# Side-chain swaps in a minibinder against a Ner DNA-binding domain

The target is a Ner winged helix-turn-helix DNA-binding domain-containing protein from Idiomarina, or possibly one domain of it.

Target sequence: MNNKSCKKARVAPGPASDMHPADVKCALEKAGWSLRQLSKKHNLSPSAFAKALVTRVPRLQKIIADELGINPWDIWPSRYDAQNNPIKFKRGRKPKNYSTESRHQGQGAAS

Starting minibinder, 92 residues: GEDLLDVLASLTEESIMRAARRALRNGASRRQRRNVRFFLIWFLQDDDEEDFARFHRRNERSIKSGLRVILEFMARNGELSEEAFDRAAANQ

Here is the predicted structure of the unmutated complex.
């Protein structure tokens, strides 16, 4: 009966167990990549990998880990479960003012 | 040289959220608070979803402005070097 409880407990350590963003950034630089260069390589905005160092972005975390030659759950233990799957945030609420139509066009119609 | 995104990438989520909350509660103009809210929507959402990628593309300038406000508030509060902030802001 209790295997599920044991399996669930302590599979995602807290953020203090993660490599510090500055250390990840440094490791990427030692591997030859600035965040801007990495973003450009992947046709992403310049801000994409900066965000991934600070908060959860599973797809970009995988890319960073591949560049460093280590598993993403070893860089960010708090972001992965016992099966090494990314732990996702709950889907965020869109503010009424920031739907796809934007505040100006869709003020009354948007969320 | 390093820009504001490089500074962001060297800070913890907790420190960013503290400064954002401080800016929203007092000290920031109405326009600054709006930009901080744009940044927070982007910062707290998963980029894997197309709706949020589209939000980022449409609002990139406001999101960057919000980041600037947050980092400026950190610098004023001694949580970030004012010289480092000024240098990064000039590299925009």
């Amino acid at each position: 009966m209790n295997n599920k409880s044991c399996k669930k407990a302590r599979v995602a350590p807290g953020p203090a167990s993660d490599m510090h963003p500055a250390d990840v950034k440094c490791a990427l630089e030692k591997a030859g990549w600035s965040l801007r260069q990495l973003s450009k390589k992947h046709n992403l905005s310049p801000s994409a990998f900066a965000k991934a160092l600070v908060t959860r972005v599973p797809r970009l975390q995988k890319i960073i880990a591949d560049e460093l030659g280590i598993n993403p759950w070893d860089i960010w233990p708090s972001r992965y479960d016992a099966q090494n799957n990314p732990i996702k945030f709950k889907r965020g609420r869109k503010p009424k003012n920031y739907s796809t139509e934007s505040r100006h066009q869709g003020q009354g119609a948007a969320s | 040289g390093e820009d504001l995104l490089d500074v962001l990438a060297s800070l913890t989520e907790e420190s960013i959220m503290r400064a954002a909350r401080r800016a929203l509660r007092n000290g920031a103009s109405r326009r600054q608070r709006r930009n901080v809210r744009f940044f927070l929507i982007w910062f707290l959402q998963d980029d894997d979803e197309e709706d949020f990628a589209r939000f980022h593309r449409r609002n990139e300038r406001s999101i960057k402005s919000g980041l600037r406000v947050i980092l400026e508030f950190m610098a004023r509060n001694g949580e970030l070097s004012e010289e480092a902030f000024d240098r990064a802001a000039a590299n925009q």

The binder's first helix lies against target Lys25, Ser47, Ala50 and Val54. Its third helix meets target Lys51, Val54 and Thr55 and reaches the target loop carrying Pro95 and Tyr98.

All structures and outcomes here are computed predictions, untested by experiment. Each candidate makes swaps in the incumbent, the best binder so far, and is compared with it.

## Trp42Tyr and Glu49Asp

Binder Trp42, in helix 3, rests on target Ser47 and Lys51, while binder Glu49, in helix 4, has no steady partner. Swapping in tyrosine and aspartate is predicted to weaken binding. The smaller ring keeps Lys51 but loses Ser47, and the binder shifts, so reduced packing may be the cost.

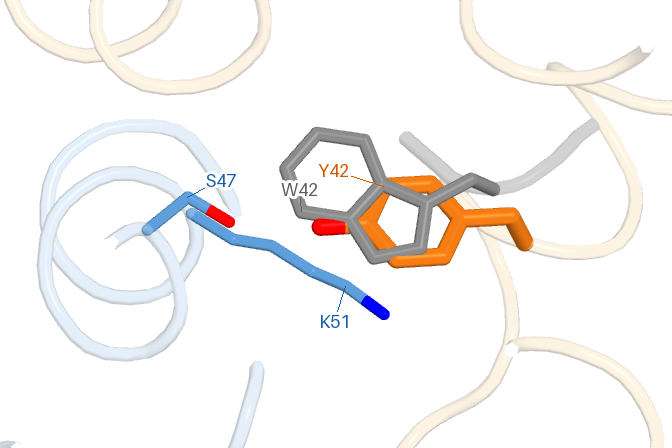
Trp42Tyr beside target Ser47 and Lys51, with the old side chain gray, the new one orange and target residues blue. The close-ups each come from a single predicted structure, whose polar contacts are dashed; the text follows the consensus of the predictions, so the two can differ.

## Leu5Phe and Gln45Pro

Binder Leu5, in helix 1, touches target Pro46, Ser47 and Ala50, and the binder's loop residue Gln45 makes a backbone hydrogen bond to target Lys51. This candidate scores above the incumbent and replaces it. In a shifted pose, Phe5 keeps only Ser47, while Pro45 settles against target Arg56 and Phe89. Proline may usefully stiffen the loop, though neither swap is isolated.

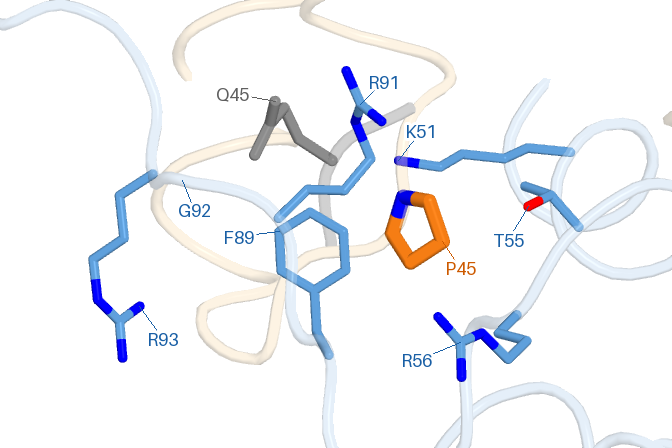
Gln45Pro amid target residues including Lys51, Arg56 and Phe89.

## Asp6Pro and Arg58Ala

Binder Asp6, in helix 1, forms a salt bridge with target Arg36; binder Arg58, in helix 4, has no lasting contact. Predicted affinity is far lower, and no reliable complex emerges. Proline removes the charge and probably disrupts the helix.

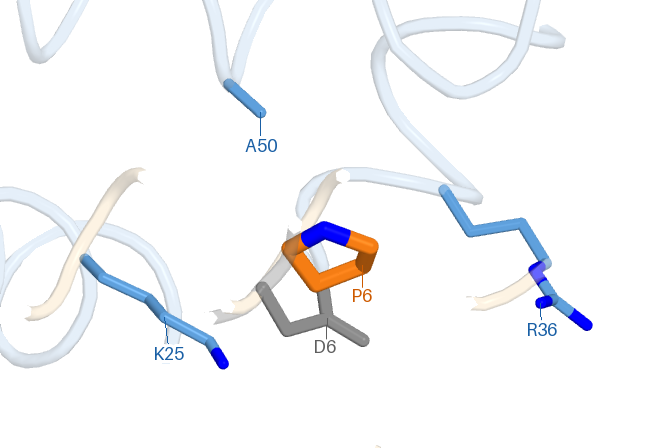
Asp6Pro with target Lys25, Arg36 and Ala50.

## Ala9Gln and Thr12Gln

Binder Ala9, in helix 1, sits against target Ala50, and Thr12, in the following loop, touches target His20. With glutamine at both, the candidate is a far poorer predicted binder and cannot be placed with confidence. Crowding at position 9 is one possible cause.

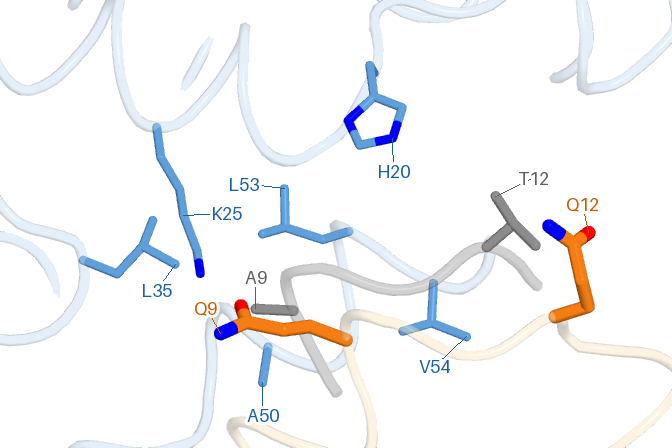
Ala9Gln and Thr12Gln near target His20, Ala50 and Leu53.

## Ser10Leu and Phe43Glu

Binder Ser10, in helix 1, meets target Ala22, while binder Phe43, in helix 3, covers target Val54 and Thr55. The pair scores below the incumbent. Leu10 still reaches Ala22, but Glu43 finds no stable partner and the binder moves. A carboxylate likely suits the nonpolar valine poorly.

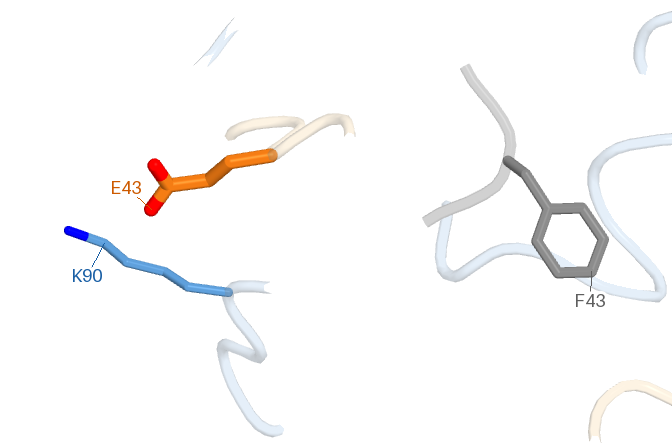
Phe43Glu near target Lys90, with the old binder laid onto the new pose.

## Asp6Glu and Ser62Leu

Here the binder acid paired with target Arg36 grows longer, and binder Ser62, a helix 4 residue without steady contacts, becomes leucine. Predicted affinity is lower. Glu6 retains the salt bridge, but the pose shifts and binder Pro45 leaves target Arg56. The contacts do not reveal which swap is responsible.

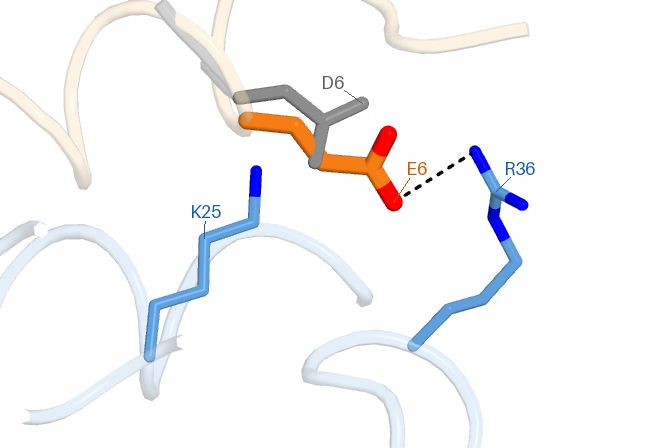
Asp6Glu with target Lys25 and Arg36.

## Ser10Glu and Phe52Asp

Acids replace binder Ser10, next to target Ala22, and binder Phe52, which has no regular partner from its place in helix 4. Together they are predicted to weaken binding. Asp52 pairs with target Lys51 and Lys94, yet binder Leu8 and Ala9 lose target Val54 and Ala50. The new salt bridges apparently cannot repay the lost packing.

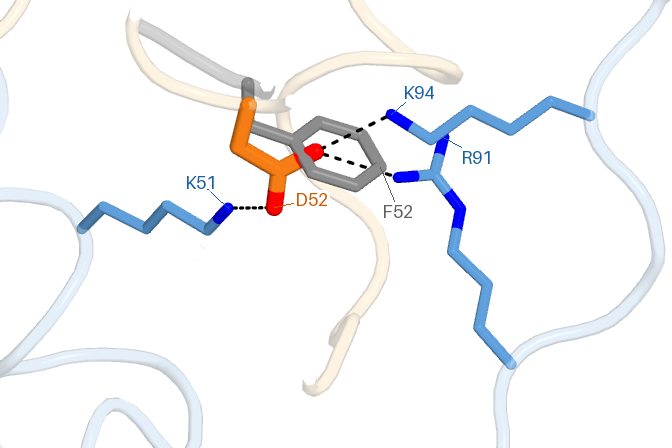
Phe52Asp with target Lys51, Arg91 and Lys94.

## Arg33Pro and Phe55Leu

Neither binder Arg33, in helix 3, nor binder Phe55, in helix 4, consistently touches the target at this stage. The candidate scores about level with the incumbent, which stays. The replacements also lack steady contacts, which may explain the tolerance.

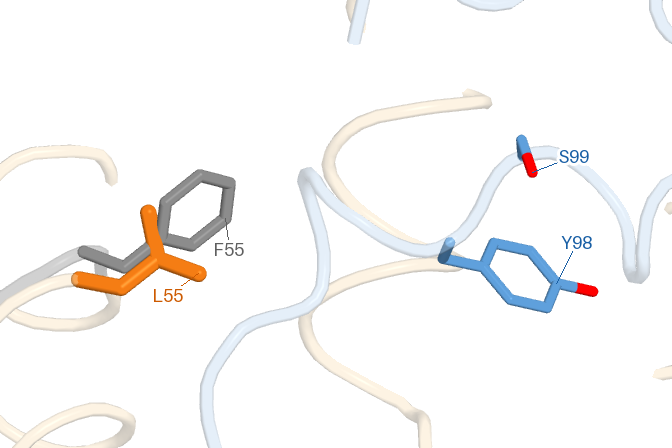
Phe55Leu with target Tyr98 and Ser99.

## Ser10Glu and Ile41Val

Glutamate again replaces binder Ser10 beside target Ala22, while binder Ile41, in helix 3 against target Pro95, shortens to valine. The result is a poorer predicted binder. Glu10 adds a salt bridge to target Lys25, and Val41 trades Pro95 for target Tyr98. Either the acid or the smaller hydrophobe could be at fault.

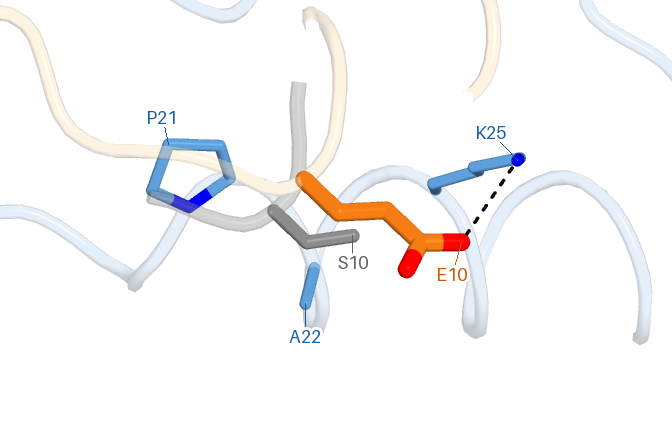
Ser10Glu with target Pro21, Ala22 and Lys25.

## Asp51Leu and His56Phe

In binder helix 4, Asp51 forms a salt bridge with target Lys94, and His56 hydrogen-bonds to target Ser47. Making both nonpolar is predicted to strengthen binding, and this candidate becomes the incumbent. Leu51 grazes target Tyr98, while Phe56 lies across target Ser45 and Ser47. Exposed polar bonds compete with water, so covering surface may be worth more here, though the swaps share the credit.

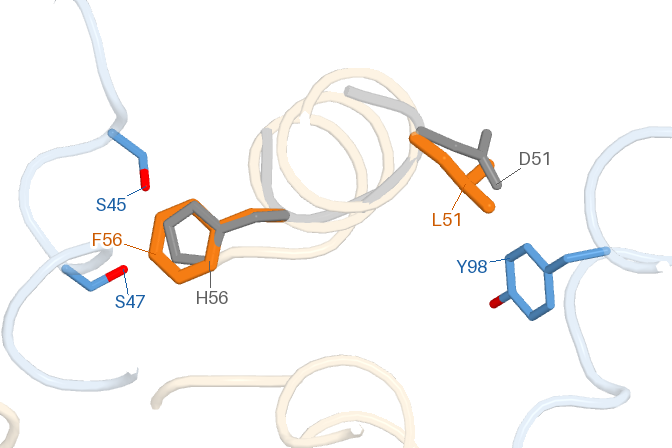
His56Phe and Asp51Leu with target Ser45, Ser47 and Tyr98, the old binder laid onto the new pose.

## Glu13Tyr

Binder Glu13, in helix 2, touches target Val54 and hydrogen-bonds to target Thr55. With tyrosine there, predicted affinity is essentially unchanged, and the swap is not kept. The ring rests on Thr55 without that bond; new contacts elsewhere, including with target Arg91, may compensate.

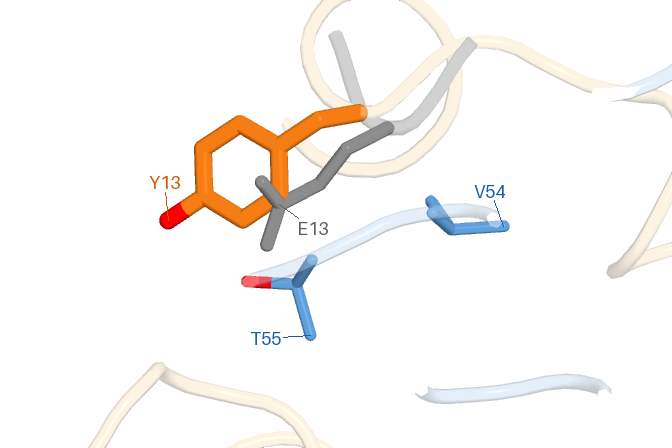
Glu13Tyr with target Val54 and Thr55.

## Phe52Ile and Phe56Tyr

Back in binder helix 4, Phe52 brushes target Lys51, and Phe56 covers target Ser45 and Ser47. The candidate scores about the same, so the incumbent stands. Ile52 remains marginal, while Tyr56 keeps both serines and adds a hydrogen bond to Ser47, perhaps merely replacing one to water.

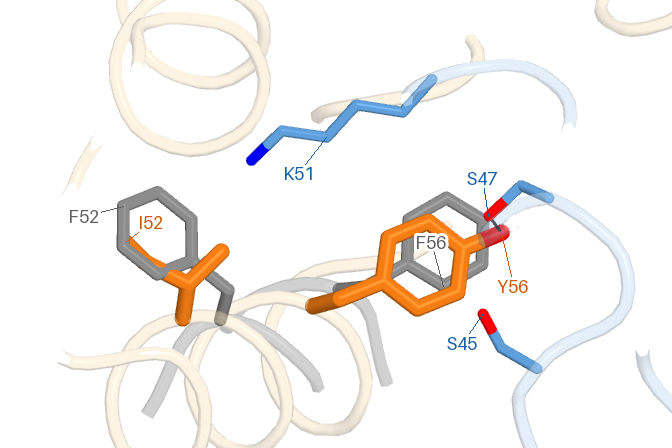
Phe56Tyr and Phe52Ile with target Ser45, Ser47 and Lys51.

## Asp3Tyr

Asp3, in the binder's opening loop, pairs with target Arg36. Tyrosine here, on its own, is predicted to weaken binding. The ring finds no lasting contact, suggesting that this salt bridge contributes.

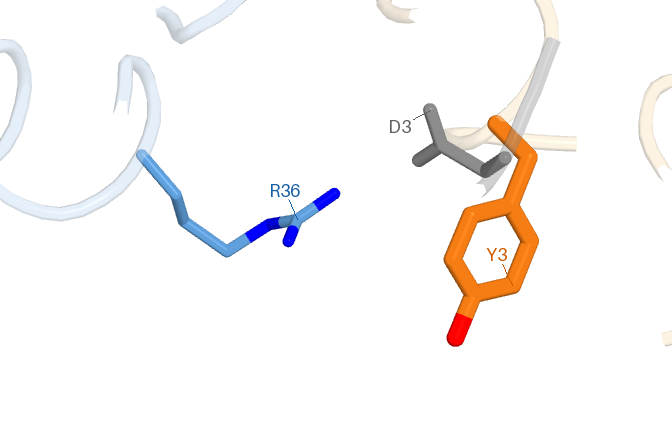
Asp3Tyr with target Arg36.

## Gly1Asp and Ala9Ile

The binder's terminal Gly1 only skims target Arg36, while its Ala9 faces target Ala50. This candidate scores far below the incumbent. Asp1 has no steady partner. Ile9 reaches target Pro21, Lys25, Ala50 and Leu53, but the binder shifts and its Leu8 and Glu13 lose target Val54. The branched side chain may wedge its neighbours away.

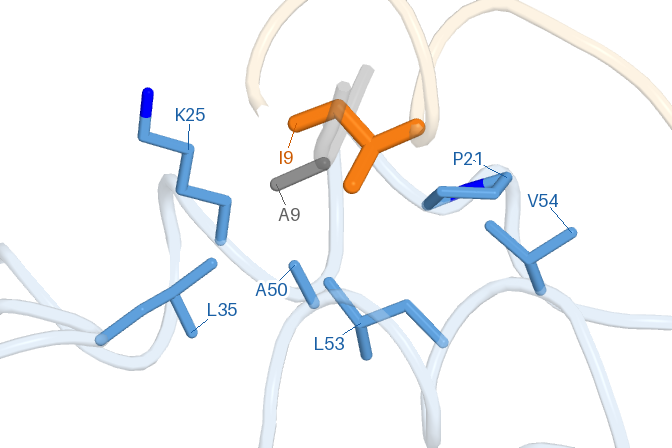
Ala9Ile among target residues including Pro21, Lys25, Ala50 and Leu53.

## Pro45Phe

The binder's loop residue Pro45 currently leans on target Phe89. With phenylalanine in its place, predicted affinity is lower. Phe45 makes a backbone hydrogen bond to target Lys51, but the Phe89 contact disappears and binder Trp42 loses its own bond to Lys51. Proline plausibly holds the loop in a favorable shape.

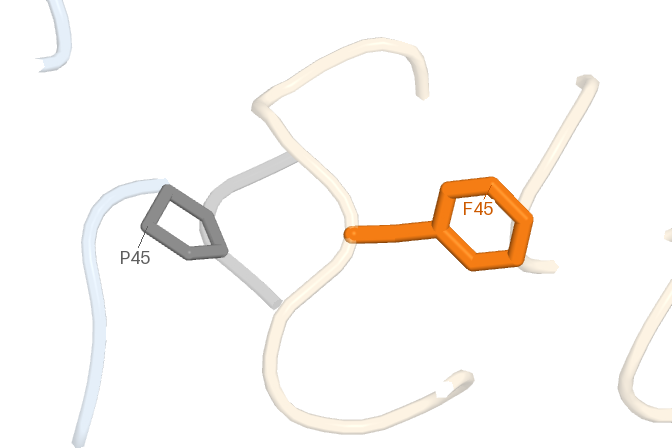
Pro45Phe, with the old binder laid onto the new pose and no target residue near enough to draw.

## Ala9Tyr and Glu13Met

Tyrosine replaces binder Ala9 against target Ala50, and methionine replaces binder Glu13 at target Val54 and Thr55. The candidate is a much poorer predicted binder, with no dependable bound arrangement. Since position 13 tolerates tyrosine, bulk at position 9 is the likelier cause.

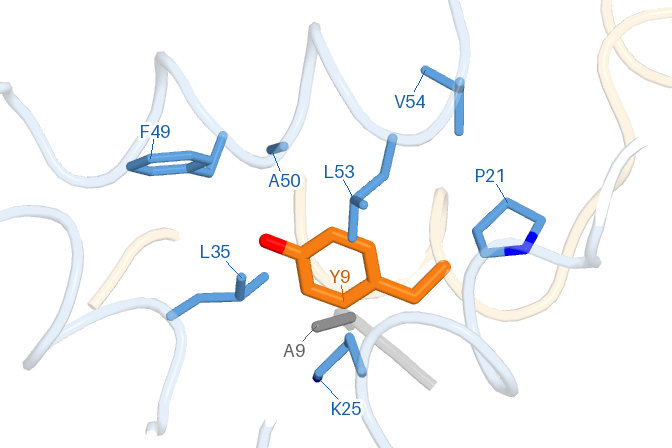
Ala9Tyr among target residues including Leu35, Phe49, Ala50 and Leu53.

## Phe43Leu

Binder Phe43, over target Val54 and Thr55, becomes a smaller hydrophobe. This single swap is predicted to strengthen binding and is carried forward. Leu43 keeps Val54, binder Asp46 gains a salt bridge to target Lys51, and binder Leu51 reaches target Lys94. Unlike glutamate, leucine preserves nonpolar contact, and it may let nearby residues fit better.

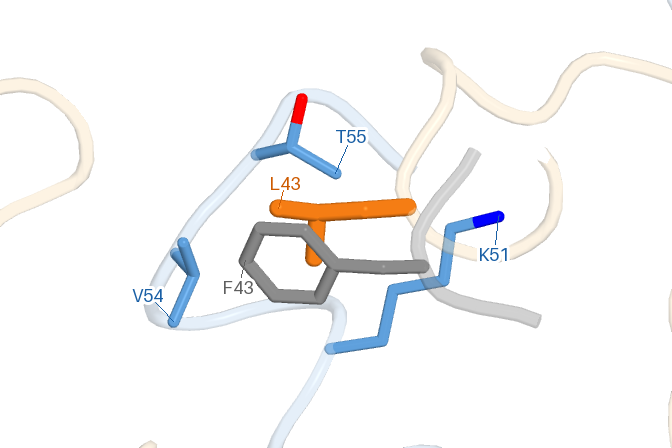
Phe43Leu with target Lys51, Val54 and Thr55.

## Ala9Leu and Ser10Thr

Binder Ala9 and Ser10, against target Ala50 and Ala22 respectively, both grow. Predicted affinity is far lower. Leu9 adds target Leu53, but Thr10 only grazes target His20, and binder Thr12 loses target His20 and Pro21. Extra bulk again seems to cost neighbouring contacts.

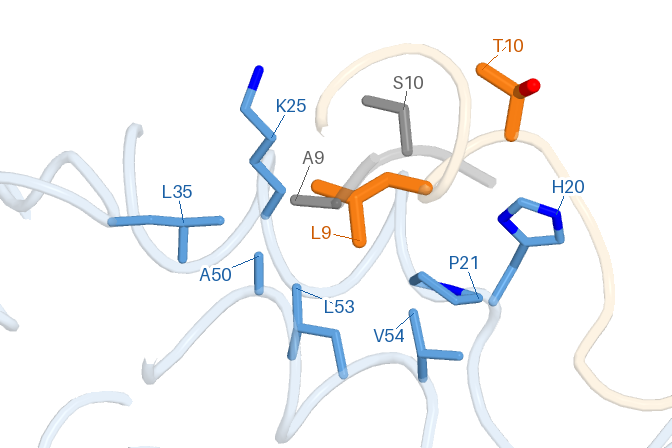
Ala9Leu and Ser10Thr near target His20, Pro21, Ala50 and Leu53.

## What this target wants from a binder

The best design carries Leu5Phe, Phe43Leu, Gln45Pro, Asp51Leu and His56Phe. It scores far above the start, with a confidently modelled interface.

Final sequence: GEDLFDVLASLTEESIMRAARRALRNGASRRQRRNVRFFLIWLLPDDDEELFARFFRRNERSIKSGLRVILEFMARNGELSEEAFDRAAANQ

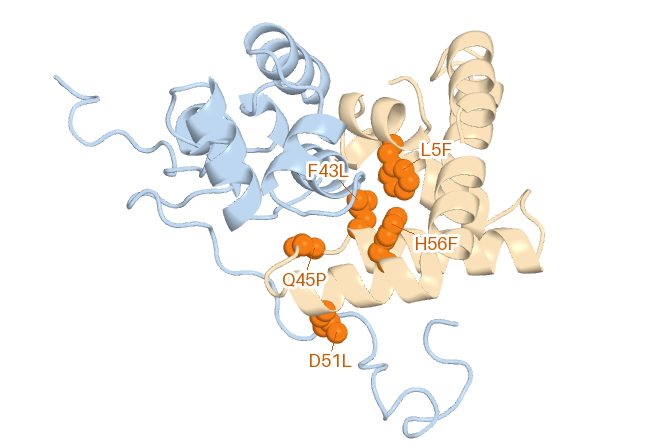
The final complex, with the target pale blue, the binder pale orange and side chains that differ from the start as orange spheres.

The predictions favor close packing on the target stretch from Ser47 to Val54. On the binder, that means a small alanine at 9, leucines at 8 and 43 against target Val54, and tryptophan at 42 across target Ser47 and Lys51. Proline suits binder position 45, beside target Phe89. Aromatic rings at binder positions 5 and 56 and leucine at 51 also feature, though their support comes from paired swaps.

Around this core, binder Asp3, Asp46, Asp47 and Glu49 meet target Arg36, Lys51, Lys94 and Arg59, respectively. Of these acids, only Asp3 is probed alone, and the predictions favor keeping it.

They disfavor proline at binder position 6, glutamate at 43 and, most consistently, bulk at 9, although each comes with a companion swap. A new salt bridge or hydrogen bond does not by itself raise predicted affinity, especially when the surrounding packing suffers.